# Reading a nanobody's interface with ThsB

ThsB is a TIR-like domain protein from Thoeris, a bacterial defence system against phages. The site considered here combines helices, strands and loops, with both polar and hydrophobic side chains.

Target sequence: MTRKVFFSFHYEPDIQRAHVVRNSWVTKKDREQAGFFDSSVFEAKKRTSDDAIATFLKAGLQGASVTCVLTGAQTAYREWVRYEILQSFKDGRGLINVAIHTISNLKGLKTTAGANPLSLLGGEVKGDTLHFKEHNGSKWVWTSRVKSMPLAGVAYDLGGRSNFTFDQLFPSFEWSSDGGYDNLGTWVEDAAQAAGR

Starting nanobody: EVKLVESGGGLVQPGGSLRLSCAASGSISNLLDMGWYRQTPGKQRDLVADIYISGLIFYGDSVKGRFTISRDNTKNTVYLQMNSLKPEDTAVYYCYGNSIFGNGYWGQGTQVTVSS

Folding the sequences together gives this model.
């Protein structure tokens, strides 16, 4: 089955590492029809309206079965990466995190490990409603850009949790040590199936 | 949507040269990158070259120094100059383009054969 993957990453510092991952995705046989979205380009451009950017990114996420966050040193703190993760959860899309700091850039340089963006996002159940939260570096705050949702609409088994971070629900991998070249396809398929896709 | 049309393939002797081109048409204003992959029977596709609208360029290891990719944004056309061709370069060469919306597009492929 051909899978469409939305790759979410921090464009300026990480595009060369992200290209290695995208290349491994598009070169495999059952992925010829796969699309993927390089969404962080807008973080490098001027923004005139946050609502317009959110609408644009929501449209870009449509049709993707899985959102794959490619995590470098500062990825977890990018507001639009966080938006893509939260909106993917809300839309019932598969989610995985792949750390890419060990992939060399064109000059042969690696970067430092960044925080797992899934560990800085979460949810709390209040009555019949799931509310989203994010860590701002000092404390947890409620998200403003992605609104709460009915608990009945959540695609994932929360495992009885009423308070969670996304890393408790979704897997994280490291590209080099976890054999990402060979295993990205399996990771994506497992994530899609877990989301009922 | 986006249509990619390759040209320039053919038969060439080892040490020779070919130039491939790929023209994009349709809803092309949002193409982020265009490039070339190649495939031999029974193997997966391999990156040959990829060029982003910013000018950032990637090459496959086996073609570095021999192949040159360029892009004419006014014509939405990417070119691949292939020099010092070897029998190992024999493959179907596919144009590939990717939009900023995550849609990937493939051409139909053009055969390049390097044979004495």
């Amino acid at each position: 089955m051909t899978r469409k993957v939305f790759f979410s990453f921090h464009y300026e510092p990480d595009i060369q590492r992200a290209h290695v991952v995208r290349n491994s995705w598009v070169t495999k046989k059952d992925r010829e029809q796969a699309g993927f979205f390089d969404s962080s380009v807008f973080e490098a451009k001027k923004r005139t309206s946050d609502d317009a950017i959110a609408t644009f990114l929501k449209a870009g996420l449509q049709g993707a079965s899985v959102t794959c966050v490619l995590t470098g040193a500062q990825t977890a703190y990018r507001e639009w990466v966080r938006y893509e993760i939260l909106q993917s959860f809300k839309d019932g899309r598969g989610l995985i995190n792949v750390a890419i700091h060990t992939i060399s850039n064109l000059k042969g340089l690696k970067t430092t490990a960044g925080a797992n963006p899934l560990s800085l996002l979460g949810g709390e159940v209040k009555g019949d409603t799931l509310h989203f939260k994010e860590h701002n570096g000092s404390k947890w705050v409620w998200t403003s850009r992605v609104k709460s949702m009915p608990l009945a609409g959540v695609a994932y088994d929360l495992g009885g949790r009423s308070n969670f971070t996304f890393d408790q629900l979704f897997p994280s991998f490291e590209w080099s040590s976890d054999g990402g070249y060979d295993n990205l396809g399996t990771w994506v398929e497992d994530a899609a199936q877990a989301a009922g896709r | 949507e986006v249509k990619l049309v390759e040209s320039g393939g053919g038969l060439v002797q080892p040490g020779g040269s070919l130039r491939l081109s790929c023209a994009a048409s349709g809803s092309i204003s949002n193409l982020l990158d265009m490039g070339w992959y190649r495939q031999t029977p029974g193997k997966q596709r391999d990156l040959v070259a990829d060029i982003y609208i910013s000018g950032l360029i990637f090459y496959g290891d086996s073609v570095k120094g021999r192949f040159t990719i360029s892009r004419d944004n006014t014509k939405n056309t990417v070119y691949l100059q292939m020099n010092s061709l070897k029998p190992e370069d024999t493959a179907v060469y596919y144009c590939y383009g990717n939009s900023i919306f995550g849609n990937g597009y493939w051409g139909q492929g053009t055969q390049v054969t390097v044979s004495s």

Every complex here is modelled, and every outcome is predicted rather than measured. Numbering runs sequentially along each chain, not by an antibody scheme. All mutations are in the binder, and each variant is built on and compared with the incumbent, the best design so far.

## The CDR2 face and neighbouring loops

Q: Binder Asp50 hydrogen-bonds to target His19, while Phe58 rests against target Gln16, His19 and Leu106. What do p.Asp50Tyr and p.Phe58Leu do?

A: The modelled interface deteriorates. No reliable pose emerges, and either mutation could be responsible.

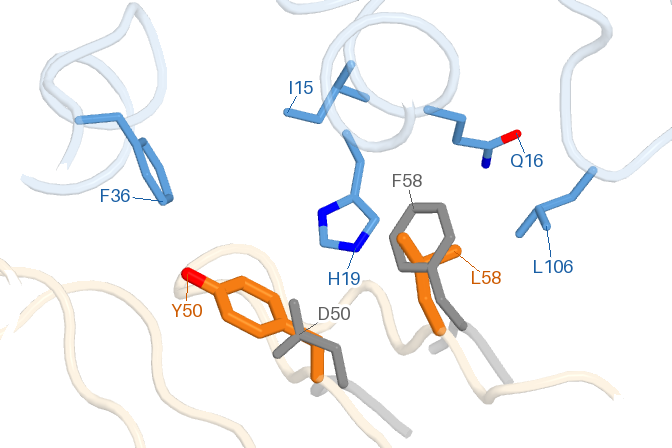
p.Asp50Tyr and p.Phe58Leu near target Gln16, His19 and Leu106, with old side chains gray, new ones orange and target residues blue. Each close-up shows one of several predicted models, with close polar atoms joined by dashes; the discussion ignores those that don't recur across predictions.

Q: What if p.Phe58Pro replaces that ring, alongside p.Leu32Ile at a contact with target Val41?

A: The interface deteriorates sharply, and the binder's placement is uncertain. Proline may both remove packing and strain the backbone, though its effect is not isolated.

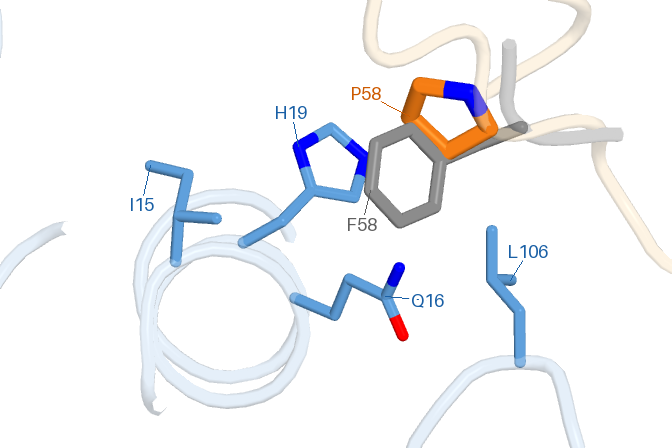
p.Phe58Pro beside target Gln16, His19 and Leu106.

Q: How about p.Phe58Asp with p.Ser99Tyr, where the serine has no steady target contact?

A: A large deterioration follows, with no dependable structure. A carboxylate is plausibly a poor substitute for the ring's nonpolar surface.

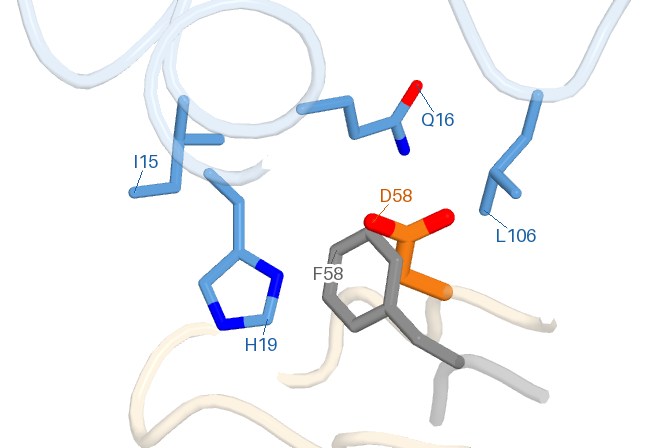
p.Phe58Asp with target Ile15, Gln16, His19 and Leu106.

Q: Binder Asn98 only grazes target Arg22 and Phe36. What comes of p.Asn98Ser plus p.Asp50Leu, at the bond to target His19?

A: The modelled interface deteriorates, so the starting design remains the incumbent. The pose is unresolved, but leucine's inability to make that side-chain bond may contribute.

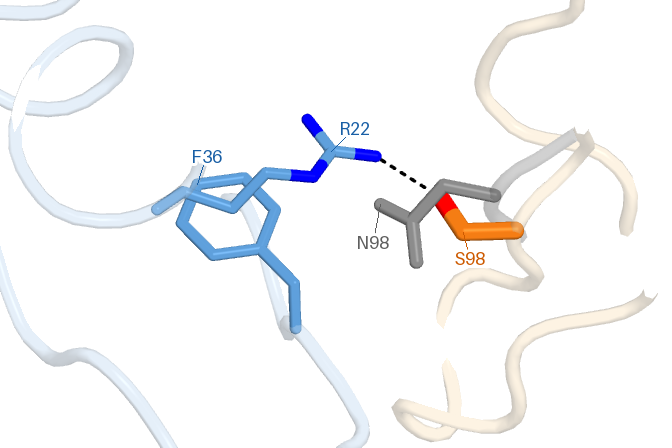
p.Asn98Ser near target Arg22 and Phe36.

## CDR3 and the surface around target Arg22

Q: Binder Phe101 lies against target Phe56, and Ser29 has no lasting contact. What happens with p.Ser29Asp and p.Phe101Ile?

A: The modelled interface improves, and both mutations carry forward. Ile101 keeps the Phe56 contact, while Asp29 finds no steady partner. Binder Leu56 gains target Gln16, and the Gly102 backbone bonds to target Gln33. A smaller hydrophobe may let CDR3 settle better, although Asp29 could also contribute.

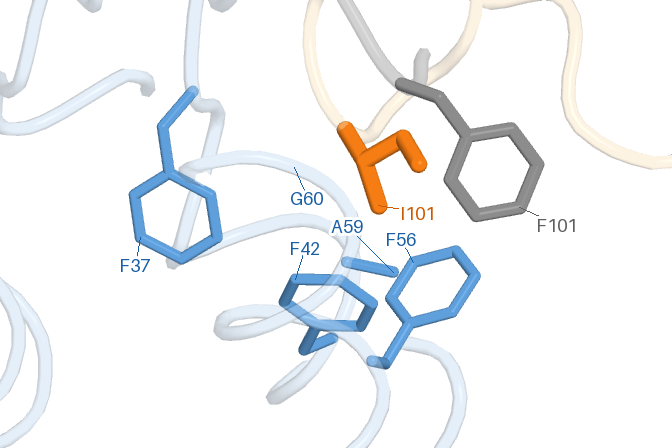
p.Phe101Ile among target Phe37, Phe42 and Phe56.

Q: Binder Asp33 forms a salt bridge with target Arg22, and Tyr52 touches target Ile15 and His19. How do p.Asp33Glu and p.Tyr52Asp fare?

A: Together they make the interface deteriorate. Glu33 keeps the bridge and Asp52 hydrogen-bonds to target Tyr11, but losses include the incumbent's bridge from Asp50 to Arg22. Removing the ring or crowding negative charges may be the cost.

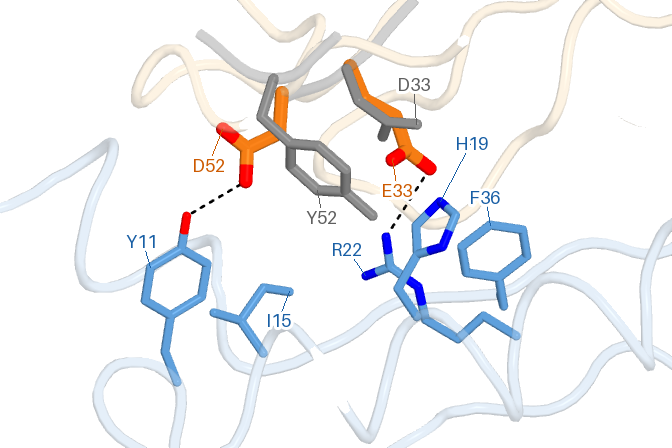
p.Asp33Glu and p.Tyr52Asp around target Tyr11, His19 and Arg22.

Q: What does p.Asp50Pro alone do, where aspartate engages target His19 and Arg22?

A: The modelled interface deteriorates severely, leaving no trustworthy pose. Losing the carboxylate is a likely cause, perhaps compounded by backbone distortion.

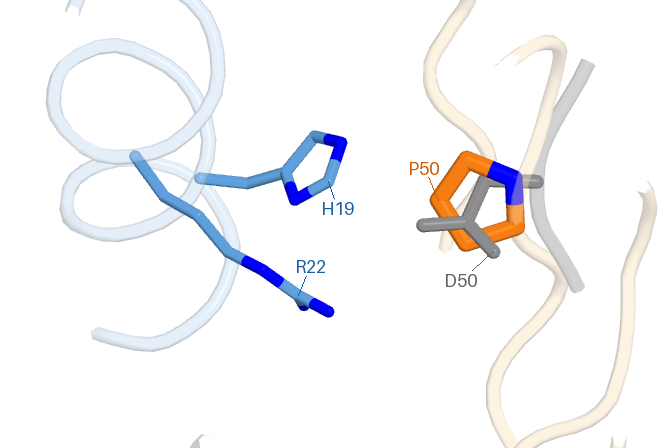
p.Asp50Pro beside target His19 and Arg22.

Q: Binder Ser54 brushes target Tyr11, and Ile100 now sits against target Val41. What about p.Ser54Ile with p.Ile100Leu?

A: The interface improves, making this variant the incumbent. Ile54 packs against Tyr11, and Leu100 against target Lys45. Binder Ile101 gains target Phe6 and Phe37, plus a backbone hydrogen bond with target Phe36. Added nonpolar contact and a reseated CDR3 probably help, but neither mutation can be credited alone.

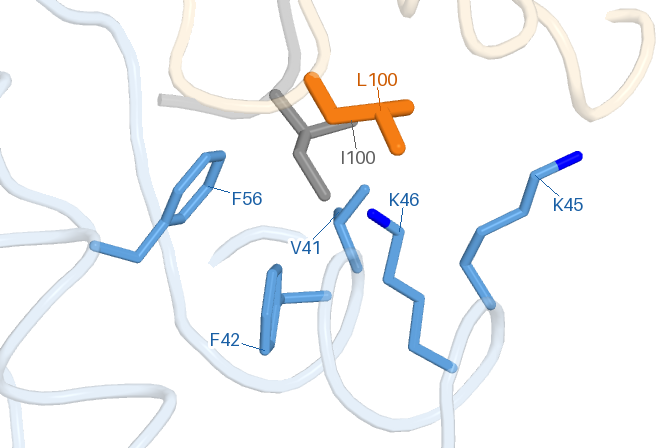
p.Ile100Leu near target Val41, Lys45 and Phe56.

Q: Binder Asn98 now hydrogen-bonds to target Gln33. What does lengthening it with p.Asn98Gln do?

A: The modelled interface deteriorates greatly. The bond survives, but packing is lost elsewhere, including binder Tyr96 on target Val26 and binder Ile101 on target Phe6. The extra methylene may displace the loop.

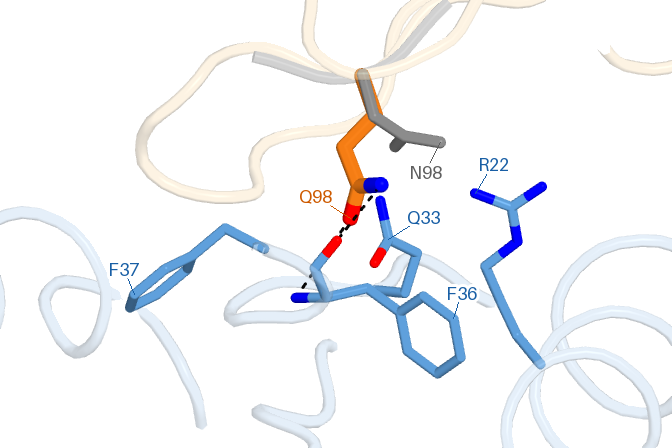
p.Asn98Gln with target Arg22, Gln33 and Phe36.

Q: Binder Tyr52 contacts target Ile15, His19 and Phe36 and hydrogen-bonds to Arg22. What follows from p.Tyr52Ala?

A: The interface deteriorates steeply, and the binder cannot be placed with confidence. A methyl group presumably cannot fill the ring's space.

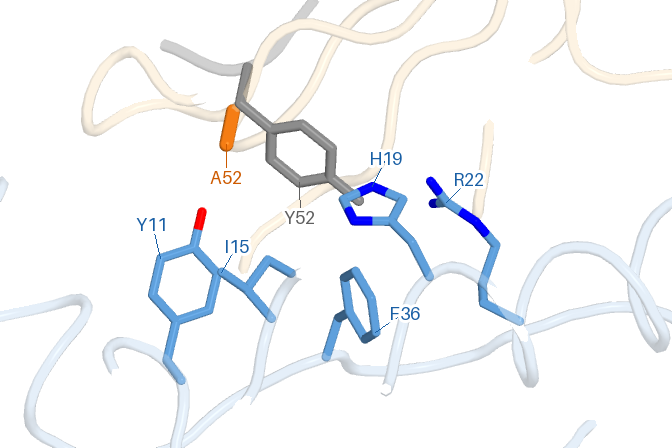
p.Tyr52Ala amid target Ile15, His19, Arg22 and Phe36.

Q: Binder Asn103 skims target Lys4 and residues 33 to 35, while Phe58 still meets target Gln16, His19 and Leu106. What do p.Phe58Val and p.Asn103Tyr bring?

A: They bring a large deterioration. Tyr103 packs against target Lys4, Gln33, Ala34 and Gln62, but Val58 retains only His19, and binder Ile101 and Gly102 lose their backbone bonds to the target. The new packing apparently cannot offset these losses.

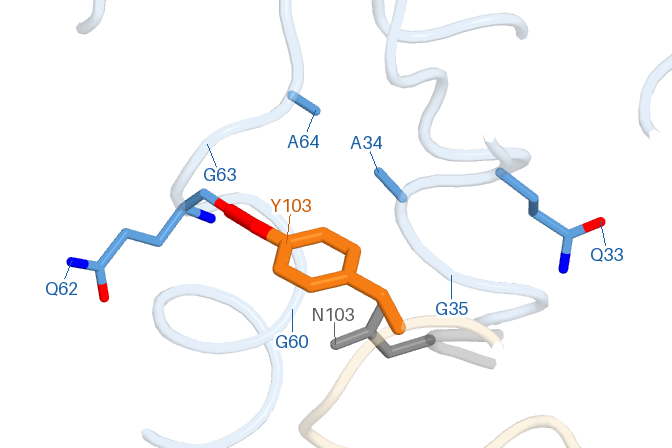
p.Asn103Tyr near target Gln33, Ala34 and Gln62.

Q: What if p.Tyr52Phe removes just the hydroxyl from the tyrosine bonded to target Arg22?

A: The modelled interface improves, and Phe52 joins the incumbent. The hydrogen bond goes, but the ring keeps target Ile15, His19 and Phe36 and adds Tyr11. Taken with the alanine and aspartate variants, this suggests that the ring is what matters here.

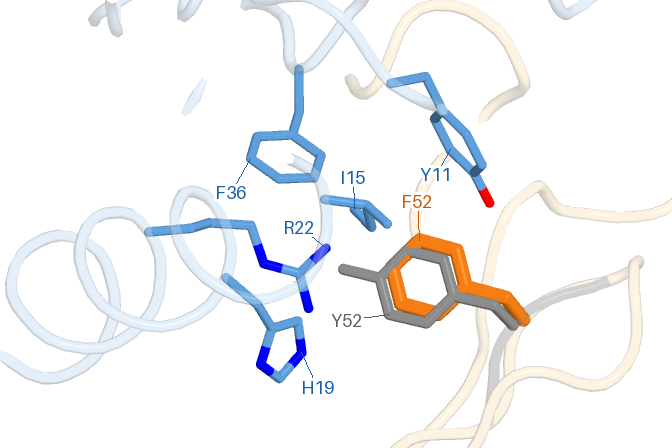
p.Tyr52Phe among target Tyr11, Ile15, His19 and Phe36.

Q: Binder Asp50 holds target His19 and Arg22, and the Gly102 backbone bonds to target Gln33. How do p.Asp50Asn and p.Gly102Arg fare?

A: The interface deteriorates markedly. Asn50 hydrogen-bonds to both partners without a salt bridge, and Arg102 makes no stable contact. Lost charge, lost glycine flexibility or both could explain it.

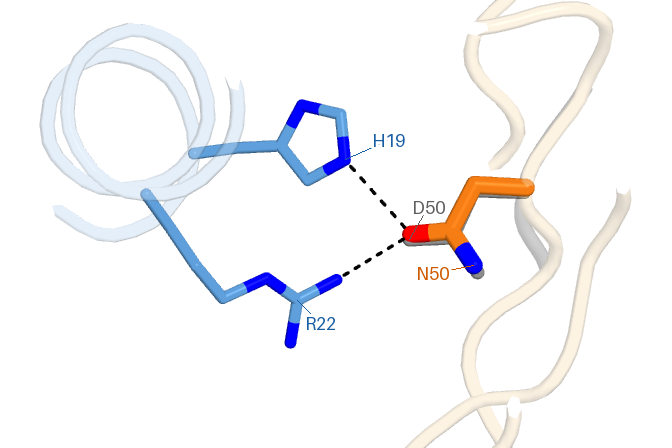
p.Asp50Asn next to target His19 and Arg22.

## CDR3 along target Phe56 and Gln33

Q: In the incumbent, Leu100 only lightly touches target Phe37, Val41 and Phe56. What does p.Leu100Thr do?

A: The modelled interface deteriorates sharply. Thr100 packs against Phe56, so the contacts do not explain the result.

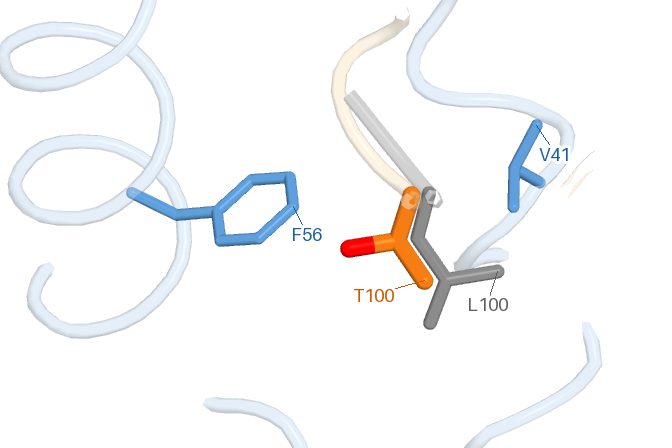
p.Leu100Thr beside target Val41 and Phe56.

Q: Binder Gly104 and target Gln33 share a hydrogen bond between their backbones. What is the effect of p.Gly104Asp?

A: The deterioration is large. Asp104 packs against Gln33 and bonds to its backbone, but binder Ile101 loses target Phe6 and the bond to Phe36. Adding a side chain may shift the loop.

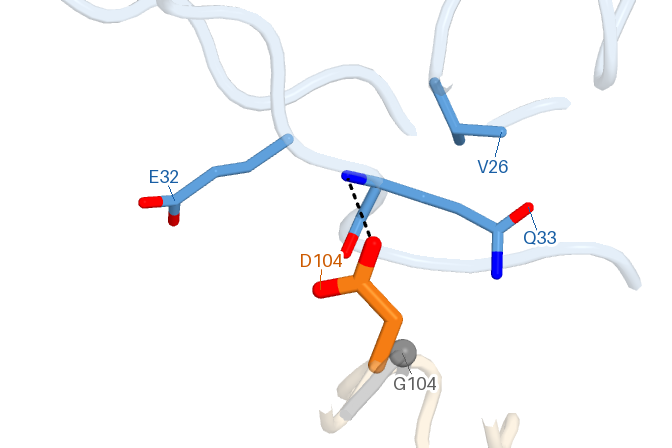
p.Gly104Asp near target Val26, Glu32 and Gln33.

Q: And p.Gly104Phe, which puts a nonpolar ring at that same backbone contact?

A: Again the interface deteriorates severely. Phe104 touches target Gln33 without the backbone bond, and binder Tyr96 and Ile101 lose target Val26 and Phe6, respectively. With two such different side chains faring poorly, limited room seems the likely problem.

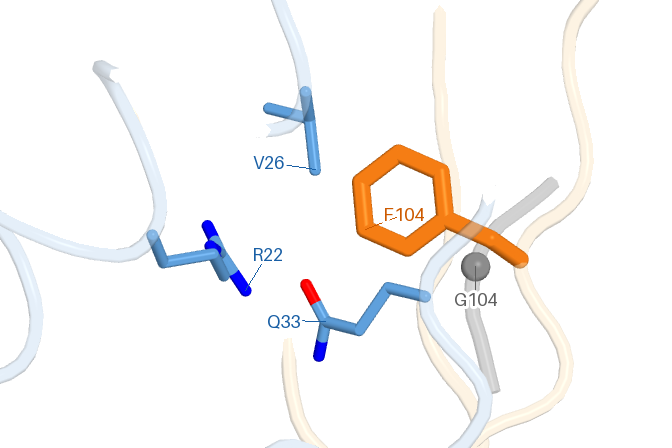
p.Gly104Phe with target Arg22, Val26 and Gln33.

Q: Binder Leu31 has no consistent target contact, and Asn98 bonds to target Gln33. What happens when p.Leu31Phe accompanies p.Asn98Gln?

A: The modelled interface deteriorates. Phe31 gains no steady partner and Gln98 keeps the bond, while binder Phe52 and Ile101 lose their contacts with target Phe36. As with glutamine alone, Ile101 also loses target Phe6, suggesting a similar loop displacement.

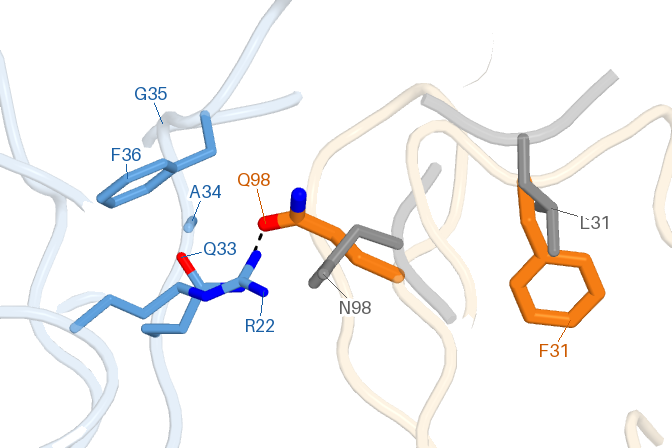
p.Leu31Phe and p.Asn98Gln with target Arg22, Gln33 and Phe36.

## The whole interface

The best design carries p.Ser29Asp, p.Tyr52Phe, p.Ser54Ile, p.Ile100Leu and p.Phe101Ile. Its interface is confidently predicted and greatly improved over the start.

Final sequence: EVKLVESGGGLVQPGGSLRLSCAASGSIDNLLDMGWYRQTPGKQRDLVADIFIIGLIFYGDSVKGRFTISRDNTKNTVYLQMNSLKPEDTAVYYCYGNSLIGNGYWGQGTQVTVSS

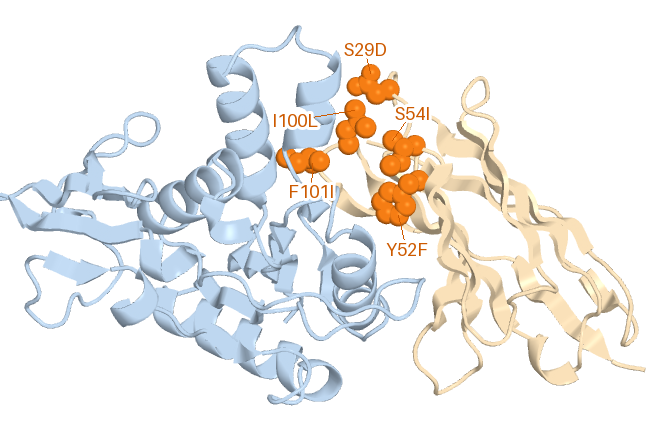
The final complex, with the target pale blue, the binder pale orange and side chains that differ from the start as orange spheres.

Around target His19 and Arg22, the predictions favor acidic groups bordered by hydrophobic ones: binder Asp33 and Asp50 for salt bridges, Phe52 and Phe58 for packing, and Ile54 against target Tyr11. Support for the ring at 52 is direct, whereas positions 33, 54 and 58 change only in pairs.

In CDR3, they favor a short amide at 98, leucine over threonine at 100, and Ile101 among target Phe6, Phe37, Phe56 and Leu57. Binder Gly102 and Gly104 offer backbone bonds to target Gln33. Framework residues Tyr37, Gln44, Arg45 and Trp106, never varied here, cover target Asn23 and Val26 to Lys28.

The predictions argue against removing the charge at binder position 50, giving up either ring, lengthening residue 98 or adding side chains to those glycines. They also tend to favor keeping CDR3's backbone bonds over trading them for new side-chain contacts.